Engineer: The target is a PqqD family protein from a Paludibacteraceae bacterium: MKIRIKSDIALSKTGFVFNPQTGESFSLNPMGSEIFCLLRDGFSTEEVVKIITDRFDVSAHSFSTDLDDFVAMLRRYELTDEA

The starting antibody Fv, numbered sequentially along each chain, is: VH: EVQLQESGPSLVKPSQTLSLTCSVTGDLSYLEKSSWIRKFPGNKLEYMGYISSSGRTEYHPSLKSRISITRDTSKNQYYLQLNSVTTEDTATYYCASKSLFVWGAGTTVTVSS VL: DIVLTQSPATLSVTPGDSVSLSCRASQSVDILLHWYQQKSHESPRLLIKYARQRDSGIPSRFSGSGSGTDFTLSINSVETEDFGMYFCQQSSGGTSTFGGGTKLEIK

Predicted structure:
Amino acid sequence: MKIRIKSDIALSKTGFVFNPQTGESFSLNPMGSEIFCLLRDGFSTEEVVKIITDRFDVSAHSFSTDLDDFVAMLRRYELTDEA
Amino acid sequence: EVQLQESGPSLVKPSQTLSLTCSVTGDLSYLEKSSWIRKFPGNKLEYMGYISSSGRTEYHPSLKSRISITRDTSKNQYYLQLNSVTTEDTATYYCASKSLFVWGAGTTVTVSS
Amino acid sequence: DIVLTQSPATLSVTPGDSVSLSCRASQSVDILLHWYQQKSHESPRLLIKYARQRDSGIPSRFSGSGSGTDFTLSINSVETEDFGMYFCQQSSGGTSTFGGGTKLEIK
Repeated sequence: MKIRIKSDIALSKTGFVFNPQTGESFSLNPMGSEIFCLLRDGFSTEEVVKIITDRFDVSAHSFSTDLDDFVAMLRRYELTDEA
Repeated sequence: EVQLQESGPSLVKPSQTLSLTCSVTGDLSYLEKSSWIRKFPGNKLEYMGYISSSGRTEYHPSLKSRISITRDTSKNQYYLQLNSVTTEDTATYYCASKSLFVWGAGTTVTVSS
Repeated sequence: DIVLTQSPATLSVTPGDSVSLSCRASQSVDILLHWYQQKSHESPRLLIKYARQRDSGIPSRFSGSGSGTDFTLSINSVETEDFGMYFCQQSSGGTSTFGGGTKLEIK
């Protein structure tokens, strides 16, 4: 599944995220910032799972659940473009 | 940022064990998989294996009978042992972080009488 | 073992030319294919990870494409600092492997 991050969403080096359409901001931890960047670079959620399990000692099942939660959060904060 | 540095002898005799140390400094937040790679004369690269943060190892099949990769997490060091070396093990040895795609400077080891 | 075959073995070009380097895998590696540059007496430098993601600080003239078994590294308008060796690496199997390299040299 491909997730389209809105083009005007800002992510800082420290993980600060600002949505100019809603005026809301929040912080991502380092793992969250990496997932955000991978999705913004056009990797599908399936590809993100492969990338993270390639780099880190985590199971695909455990990480897939965390990624689903992360995507749900992105949608809740209106950071994604819906088709 | 993360820095890796290899250390060990530059000359080893045939049939001996080659022992190298990789020292890691800097931001270690995501340093999960550490690996050893070597470059032979003639620019051929060989991935030797890795060790994960949980201690799991994976080795190149051709080296499995004589390689050992270990770590000391309190020192942030990784170790390579390659038993029963021959002149064909002459190479530049690199440690690298698989998680961060960072390589050390490399150390050249010659196996010679 | 997953064999990575790089072609051509040598590319002779003039600065300003655009080039493509090929890496072909003996079986699918999905997107787990990475590109490195190595100049004489230096450590390998990561250029592209996961087939198409430029590493931080890599100039935009470098790009990667492909998935599965057929991968390309493209250099748009080669600069004098780009001459050296280029290697692909796969991380799909339990044991990673490297291609034999492509030498990029001045014509």

Analyst: Every structure and binding outcome here comes from a computational prediction of the interface, not a measurement.

Engineer: What are light-chain Ile31Arg and Leu32Ile likely to do to binding?

Analyst: Likely enhance it, so this candidate becomes the current lead. Light-chain Ile31 rests against target Glu47 and Ile51. Arginine instead reaches target Phe43 and the Asp41 backbone, while its own backbone hydrogen-bonds to Glu47. Light-chain position 32 shifts from target Asp54 to Lys50. A long, positive side chain plausibly suits this acidic neighborhood, though either substitution could supply the gain.

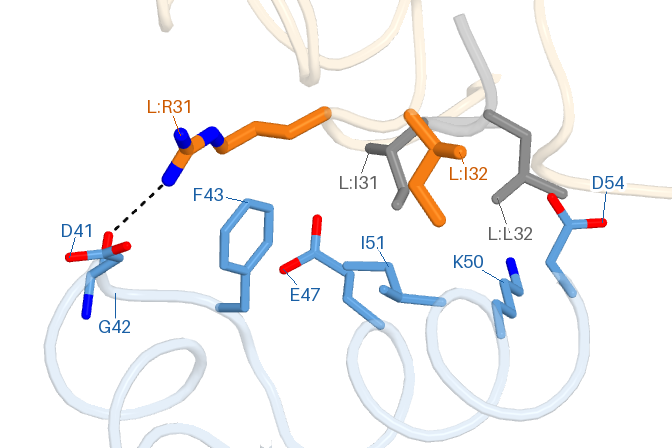
Light-chain Ile31Arg and Leu32Ile, old side chains gray and new ones orange, with target residues including Asp41, Phe43, Glu47 and Lys50 in blue. These views use one predicted model apiece and draw its polar contacts as dashes; only those that persist from model to model count as bonds in the text.

Engineer: How does light-chain Asp30Ala with Tyr50Asp stack up against the current lead?

Analyst: Far behind it in predicted binding. Light-chain Ala30 gives up a salt bridge to target Lys50. Light-chain Asp50 gains one to target Arg55 and still meets Phe43, but loses the tyrosine's contact with Ile51. The new charge pair apparently cannot repay the combined losses.

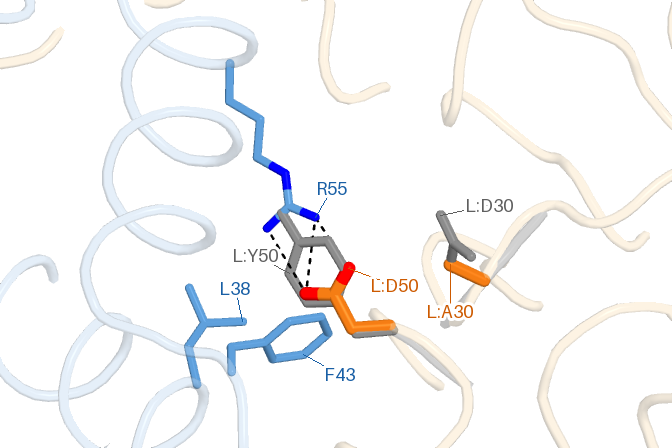
Light-chain Tyr50Asp and Asp30Ala, with target Leu38, Phe43 and Arg55.

Engineer: How should heavy-chain Ser53Glu with Lys98Leu be ranked?

Analyst: Below the current lead, by prediction. Heavy-chain Ser53 hydrogen-bonds to target Asp57, and heavy-chain Lys98 forms a salt bridge with target Asp54. Neither replacement holds a lasting contact. Glutamate is probably unwelcome near an aspartate, and leucine has no charge to offer.

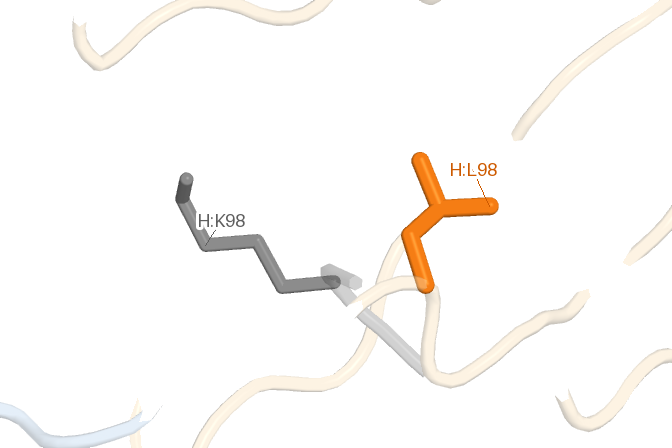
Heavy-chain Lys98Leu, with no target residue close enough to be drawn.

Engineer: What are heavy-chain Glu32Trp and light-chain Asp30Asn likely to do?

Analyst: Likely diminish binding greatly. In the current lead, heavy-chain Glu32 touches target Phe56 and hydrogen-bonds to the Asp57 backbone, while light-chain Asp30 pairs with target Lys50. The candidate cannot be placed reliably on the target, so there are no new contacts to explain the drop.

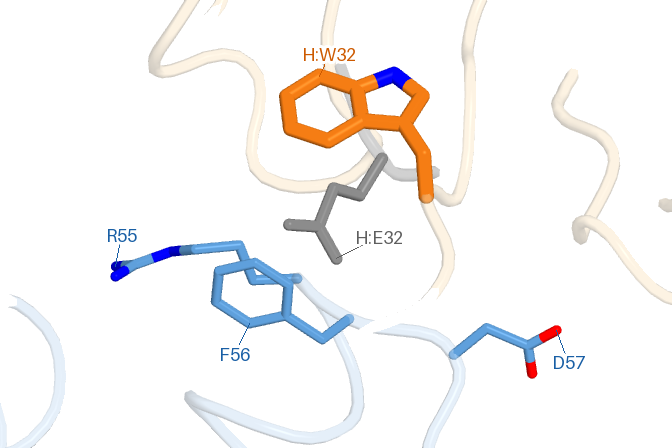
Heavy-chain Glu32Trp, with target Arg55, Phe56 and Asp57.

Engineer: How does heavy-chain Glu32Leu with light-chain Tyr50Ile compare?

Analyst: It is predicted to fall far behind. Heavy-chain Leu32 only grazes target Asp57, losing the glutamate's hydrogen bond there and its Phe56 contact. Light-chain Ile50 keeps target Phe43 but no longer reaches Ile51. Hydrophobic character alone seems insufficient at one or both positions.

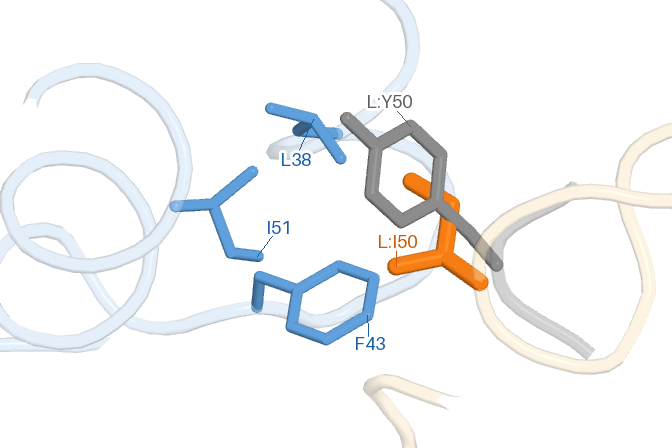
Light-chain Tyr50Ile, with target Leu38, Phe43 and Ile51.

Engineer: Where does heavy-chain Ser52Ala with light-chain Arg31Tyr rank?

Analyst: About level in predicted binding, so the current lead stays. Heavy-chain Ala52 still touches target Asp57, and light-chain Tyr31 still lies against target Phe43, but both positions lose their hydrogen bonds. Heavy-chain Tyr30 gains one to target Asn29, which may help compensate.

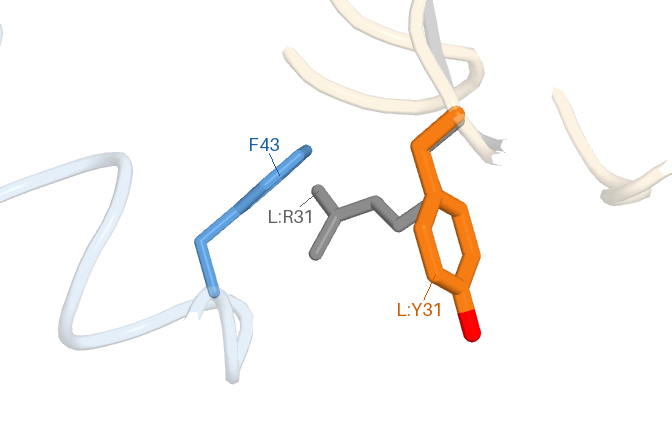
Light-chain Arg31Tyr, with target Phe43.

Engineer: What effect are heavy-chain Leu31Ser and Leu100Trp likely to have?

Analyst: They likely enhance binding, and both join the current lead. Neither leucine has a persistent target contact. Heavy-chain Ser31 now makes a backbone-to-backbone hydrogen bond with target Asp57, while heavy-chain Trp100, in CDR-H3, spreads across target Pro30, Glu34 and Phe56. Its neighbor Ser99 gains hydrogen bonds to target Arg55. The broad ring plausibly covers surface that leucine leaves unused, although the two substitutions' effects cannot be separated.

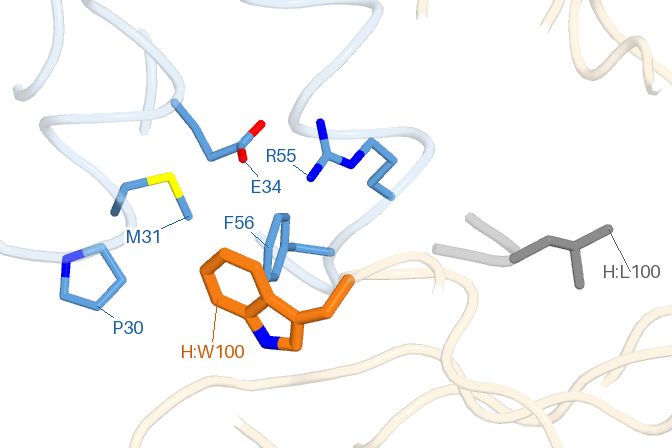
Heavy-chain Leu100Trp, with target Pro30, Met31, Glu34, Arg55 and Phe56.

Engineer: How does heavy-chain Ser31Met with light-chain Arg31Leu stack up?

Analyst: Far behind the current lead, as modelled. Heavy-chain Met31 retains the backbone bond to target Asp57 and adds contact with Val58. Light-chain Leu31 lies against target Phe43, Glu47 and Ile51 but loses the hydrogen bond to Asp41. Tyrosine also loses that bond in a candidate that stays level, so these contacts don't fully explain the drop.

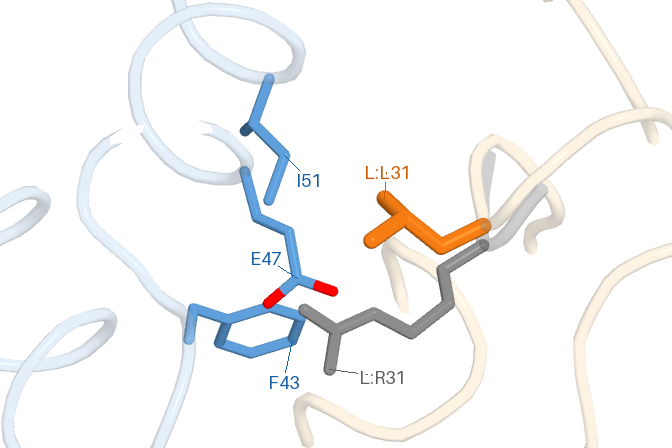
Light-chain Arg31Leu, with target Phe43, Glu47 and Ile51.

Engineer: How should heavy-chain Ser52His with Ser99Leu be ranked?

Analyst: Far below the current lead in expected binding. Heavy-chain His52 merely brushes target Asp57, where serine makes a hydrogen bond. Heavy-chain Leu99 keeps its backbone bond to target Arg55 but lacks the hydroxyl that bonds to that residue's backbone. Heavy-chain Ser31 also loses its bond to target Asp57. Larger side chains may disturb this close polar fit.

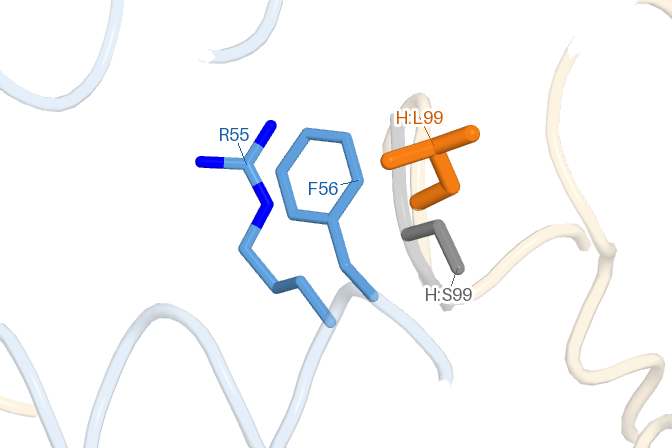
Heavy-chain Ser99Leu, with target Arg55 and Phe56.

Engineer: What are heavy-chain Ser54Tyr and light-chain Ser91Leu likely to do to binding?

Analyst: Likely diminish it. Heavy-chain Ser54 hydrogen-bonds to target Asp57 through both backbone and side chain, whereas tyrosine only leans against it. Light-chain position 91 has marginal contact with target Asp54 either way, making those lost bonds the more plausible cause.

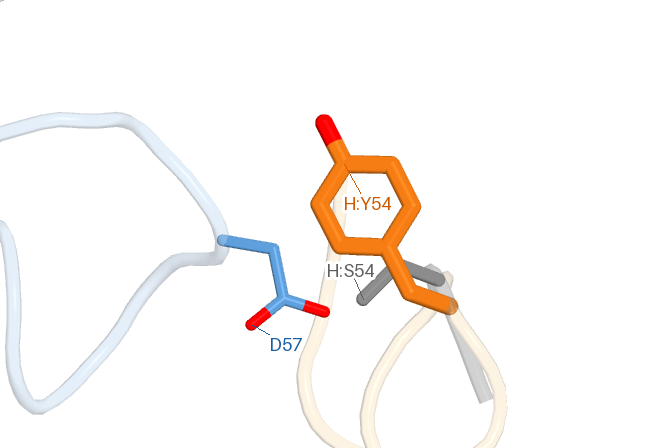
Heavy-chain Ser54Tyr, with target Asp57.

Engineer: How does heavy-chain Ser99Arg with light-chain Ile32Pro fare against the current lead?

Analyst: The prediction puts it far behind. Heavy-chain Arg99, like leucine, loses the side-chain bond to the target's Arg55 backbone. Light-chain Pro32 gives up target Ile51 and may constrain its loop. Heavy-chain Lys33 also slips off target Arg55 and Phe56, suggesting a wider disturbance.

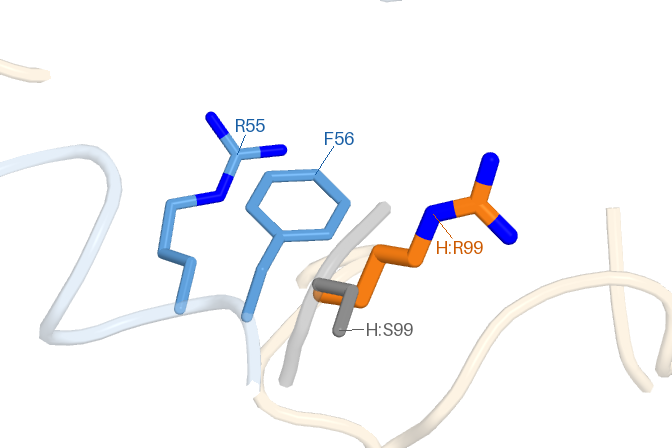
Heavy-chain Ser99Arg, with target Arg55 and Phe56.

Engineer: Where should light-chain Tyr50Leu with Gln53Tyr be placed?

Analyst: Far below the current lead in computed binding. Light-chain Tyr50 spans target Leu38, Phe43 and Ile51 and hydrogen-bonds to Arg55, while leucine retains only Ile51. Light-chain Tyr53 firms up the glutamine's faint contacts with target Leu38 and Asp41, but apparently cannot compensate. Heavy-chain Trp100 also loses target Pro30 and Glu34.

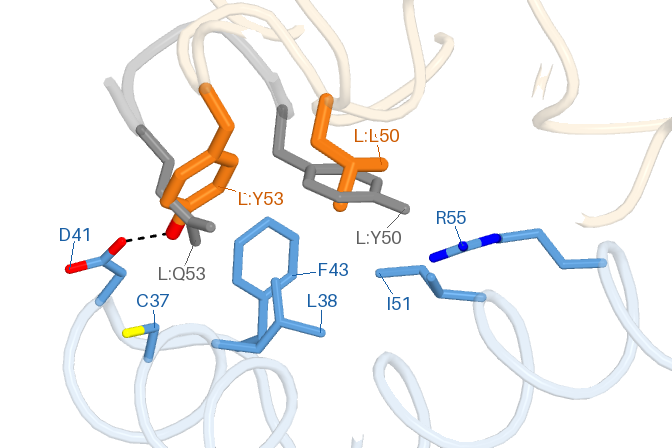
Light-chain Tyr50Leu and Gln53Tyr, with target Leu38, Asp41, Phe43, Ile51 and Arg55.

Engineer: What should we expect from heavy-chain Trp100Glu and light-chain Arg31Ile?

Analyst: Much weaker predicted binding. Heavy-chain Glu100 abandons the tryptophan's contacts with target Pro30, Glu34 and Phe56, and scarcely reaches Arg55. Light-chain Ile31 trades the hydrogen bond to target Asp41 for packing against Glu47 and Ile51. Losing the ring probably matters, and both substitutions make the binder more negative against a largely acidic surface.

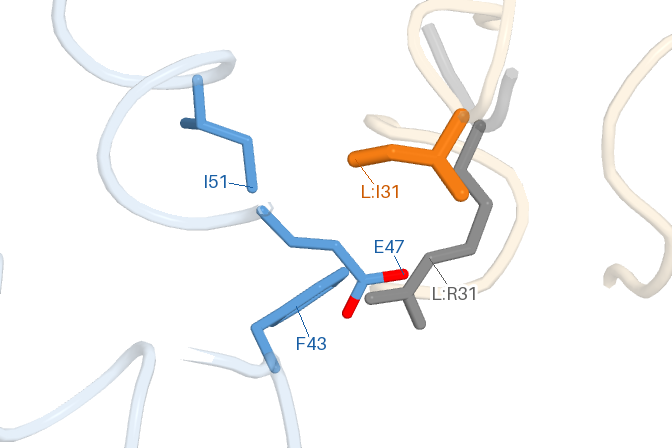
Light-chain Arg31Ile, with target Phe43, Glu47 and Ile51.

Engineer: How does light-chain Gln53Arg with Ser56Trp stack up?

Analyst: Ahead in predicted binding, so it becomes the current lead. Where light-chain Gln53 only skims the surface, arginine forms salt bridges with target Glu34 and Asp41 and rests against Cys37. Light-chain Trp56 covers target Leu11, Ser12 and Lys13, where serine hardly reaches Lys13. Heavy-chain Trp100 loses target Glu34, but the added charge pairing and coverage together seem to outweigh that.

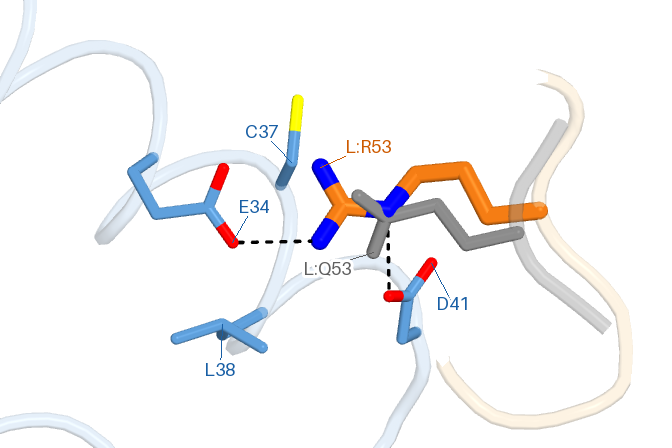
Light-chain Gln53Arg, with target Glu34, Cys37, Leu38 and Asp41.

Engineer: How should heavy-chain Glu32Asn with Ser99Leu be ranked?

Analyst: Far below the current lead, by prediction. Heavy-chain Asn32 loses only a faint contact with target Asp57, while heavy-chain Leu99 again forfeits the bond to the target's Arg55 backbone. Heavy-chain Ser31 and Lys33 lose contacts too. This suggests that serine at heavy-chain position 99 helps seat the neighboring loop, though it is never replaced alone.

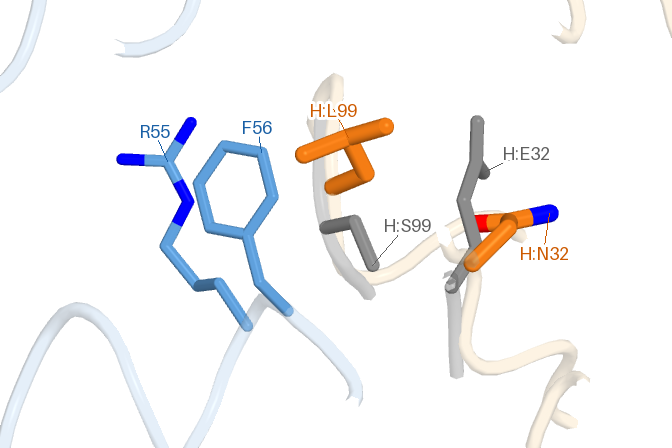
Heavy-chain Ser99Leu and Glu32Asn, with target Arg55 and Phe56.

Engineer: Which candidate is best overall?

Analyst: The one carrying heavy-chain Leu31Ser and Leu100Trp with light-chain Ile31Arg, Leu32Ile, Gln53Arg and Ser56Trp. It is predicted to bind far better than the starting design, with a confidently modelled interface.

Its sequence is: VH: EVQLQESGPSLVKPSQTLSLTCSVTGDLSYSEKSSWIRKFPGNKLEYMGYISSSGRTEYHPSLKSRISITRDTSKNQYYLQLNSVTTEDTATYYCASKSWFVWGAGTTVTVSS VL: DIVLTQSPATLSVTPGDSVSLSCRASQSVDRILHWYQQKSHESPRLLIKYARRRDWGIPSRFSGSGSGTDFTLSINSVETEDFGMYFCQQSSGGTSTFGGGTKLEIK

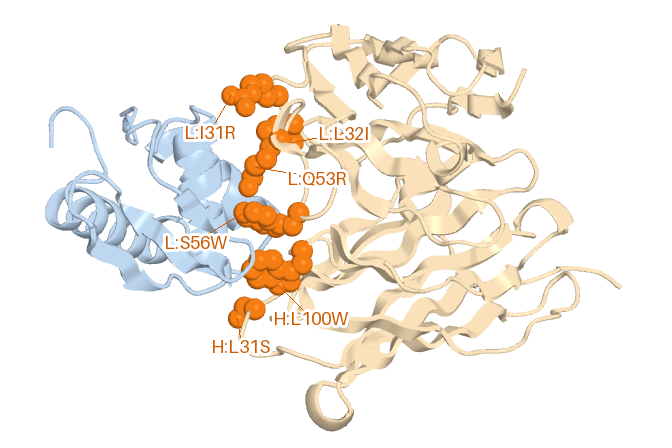
The whole final complex, with the target pale blue, the binder pale orange and side chains that differ from the start as orange spheres.

Engineer: What does this target want from a binder?

Analyst: The predictions favor a close polar fit along target Asp54 to Asp57. Small heavy-chain serines at 31, 52, 53 and 54 hydrogen-bond to target Asp57, and heavy-chain Ser99 holds target Arg55. Heavy-chain Lys33 lies along this stretch, while heavy-chain Arg56 and Lys98 pair with its aspartates. Positive side chains also appear to suit target Glu34 and Asp41, where light-chain Arg53 bridges both and light-chain Arg31 reaches the Asp41 backbone.

Around these, the predictions favor broad aromatic rings: heavy-chain Tyr30 and Trp100 over target Pro30 and Phe56, light-chain Tyr50 across target Leu38, Phe43 and Ile51, and light-chain Trp56 on target Leu11 to Lys13.

They disfavor bulky replacements for those serines, loss of heavy-chain Lys98 or Trp100, and aliphatic residues at light-chain 31 or 50. Every candidate replacing heavy-chain Glu32, light-chain Asp30 or light-chain Tyr50 also falls far behind. Because the substitutions come in pairs, each preference at a single position remains an inference.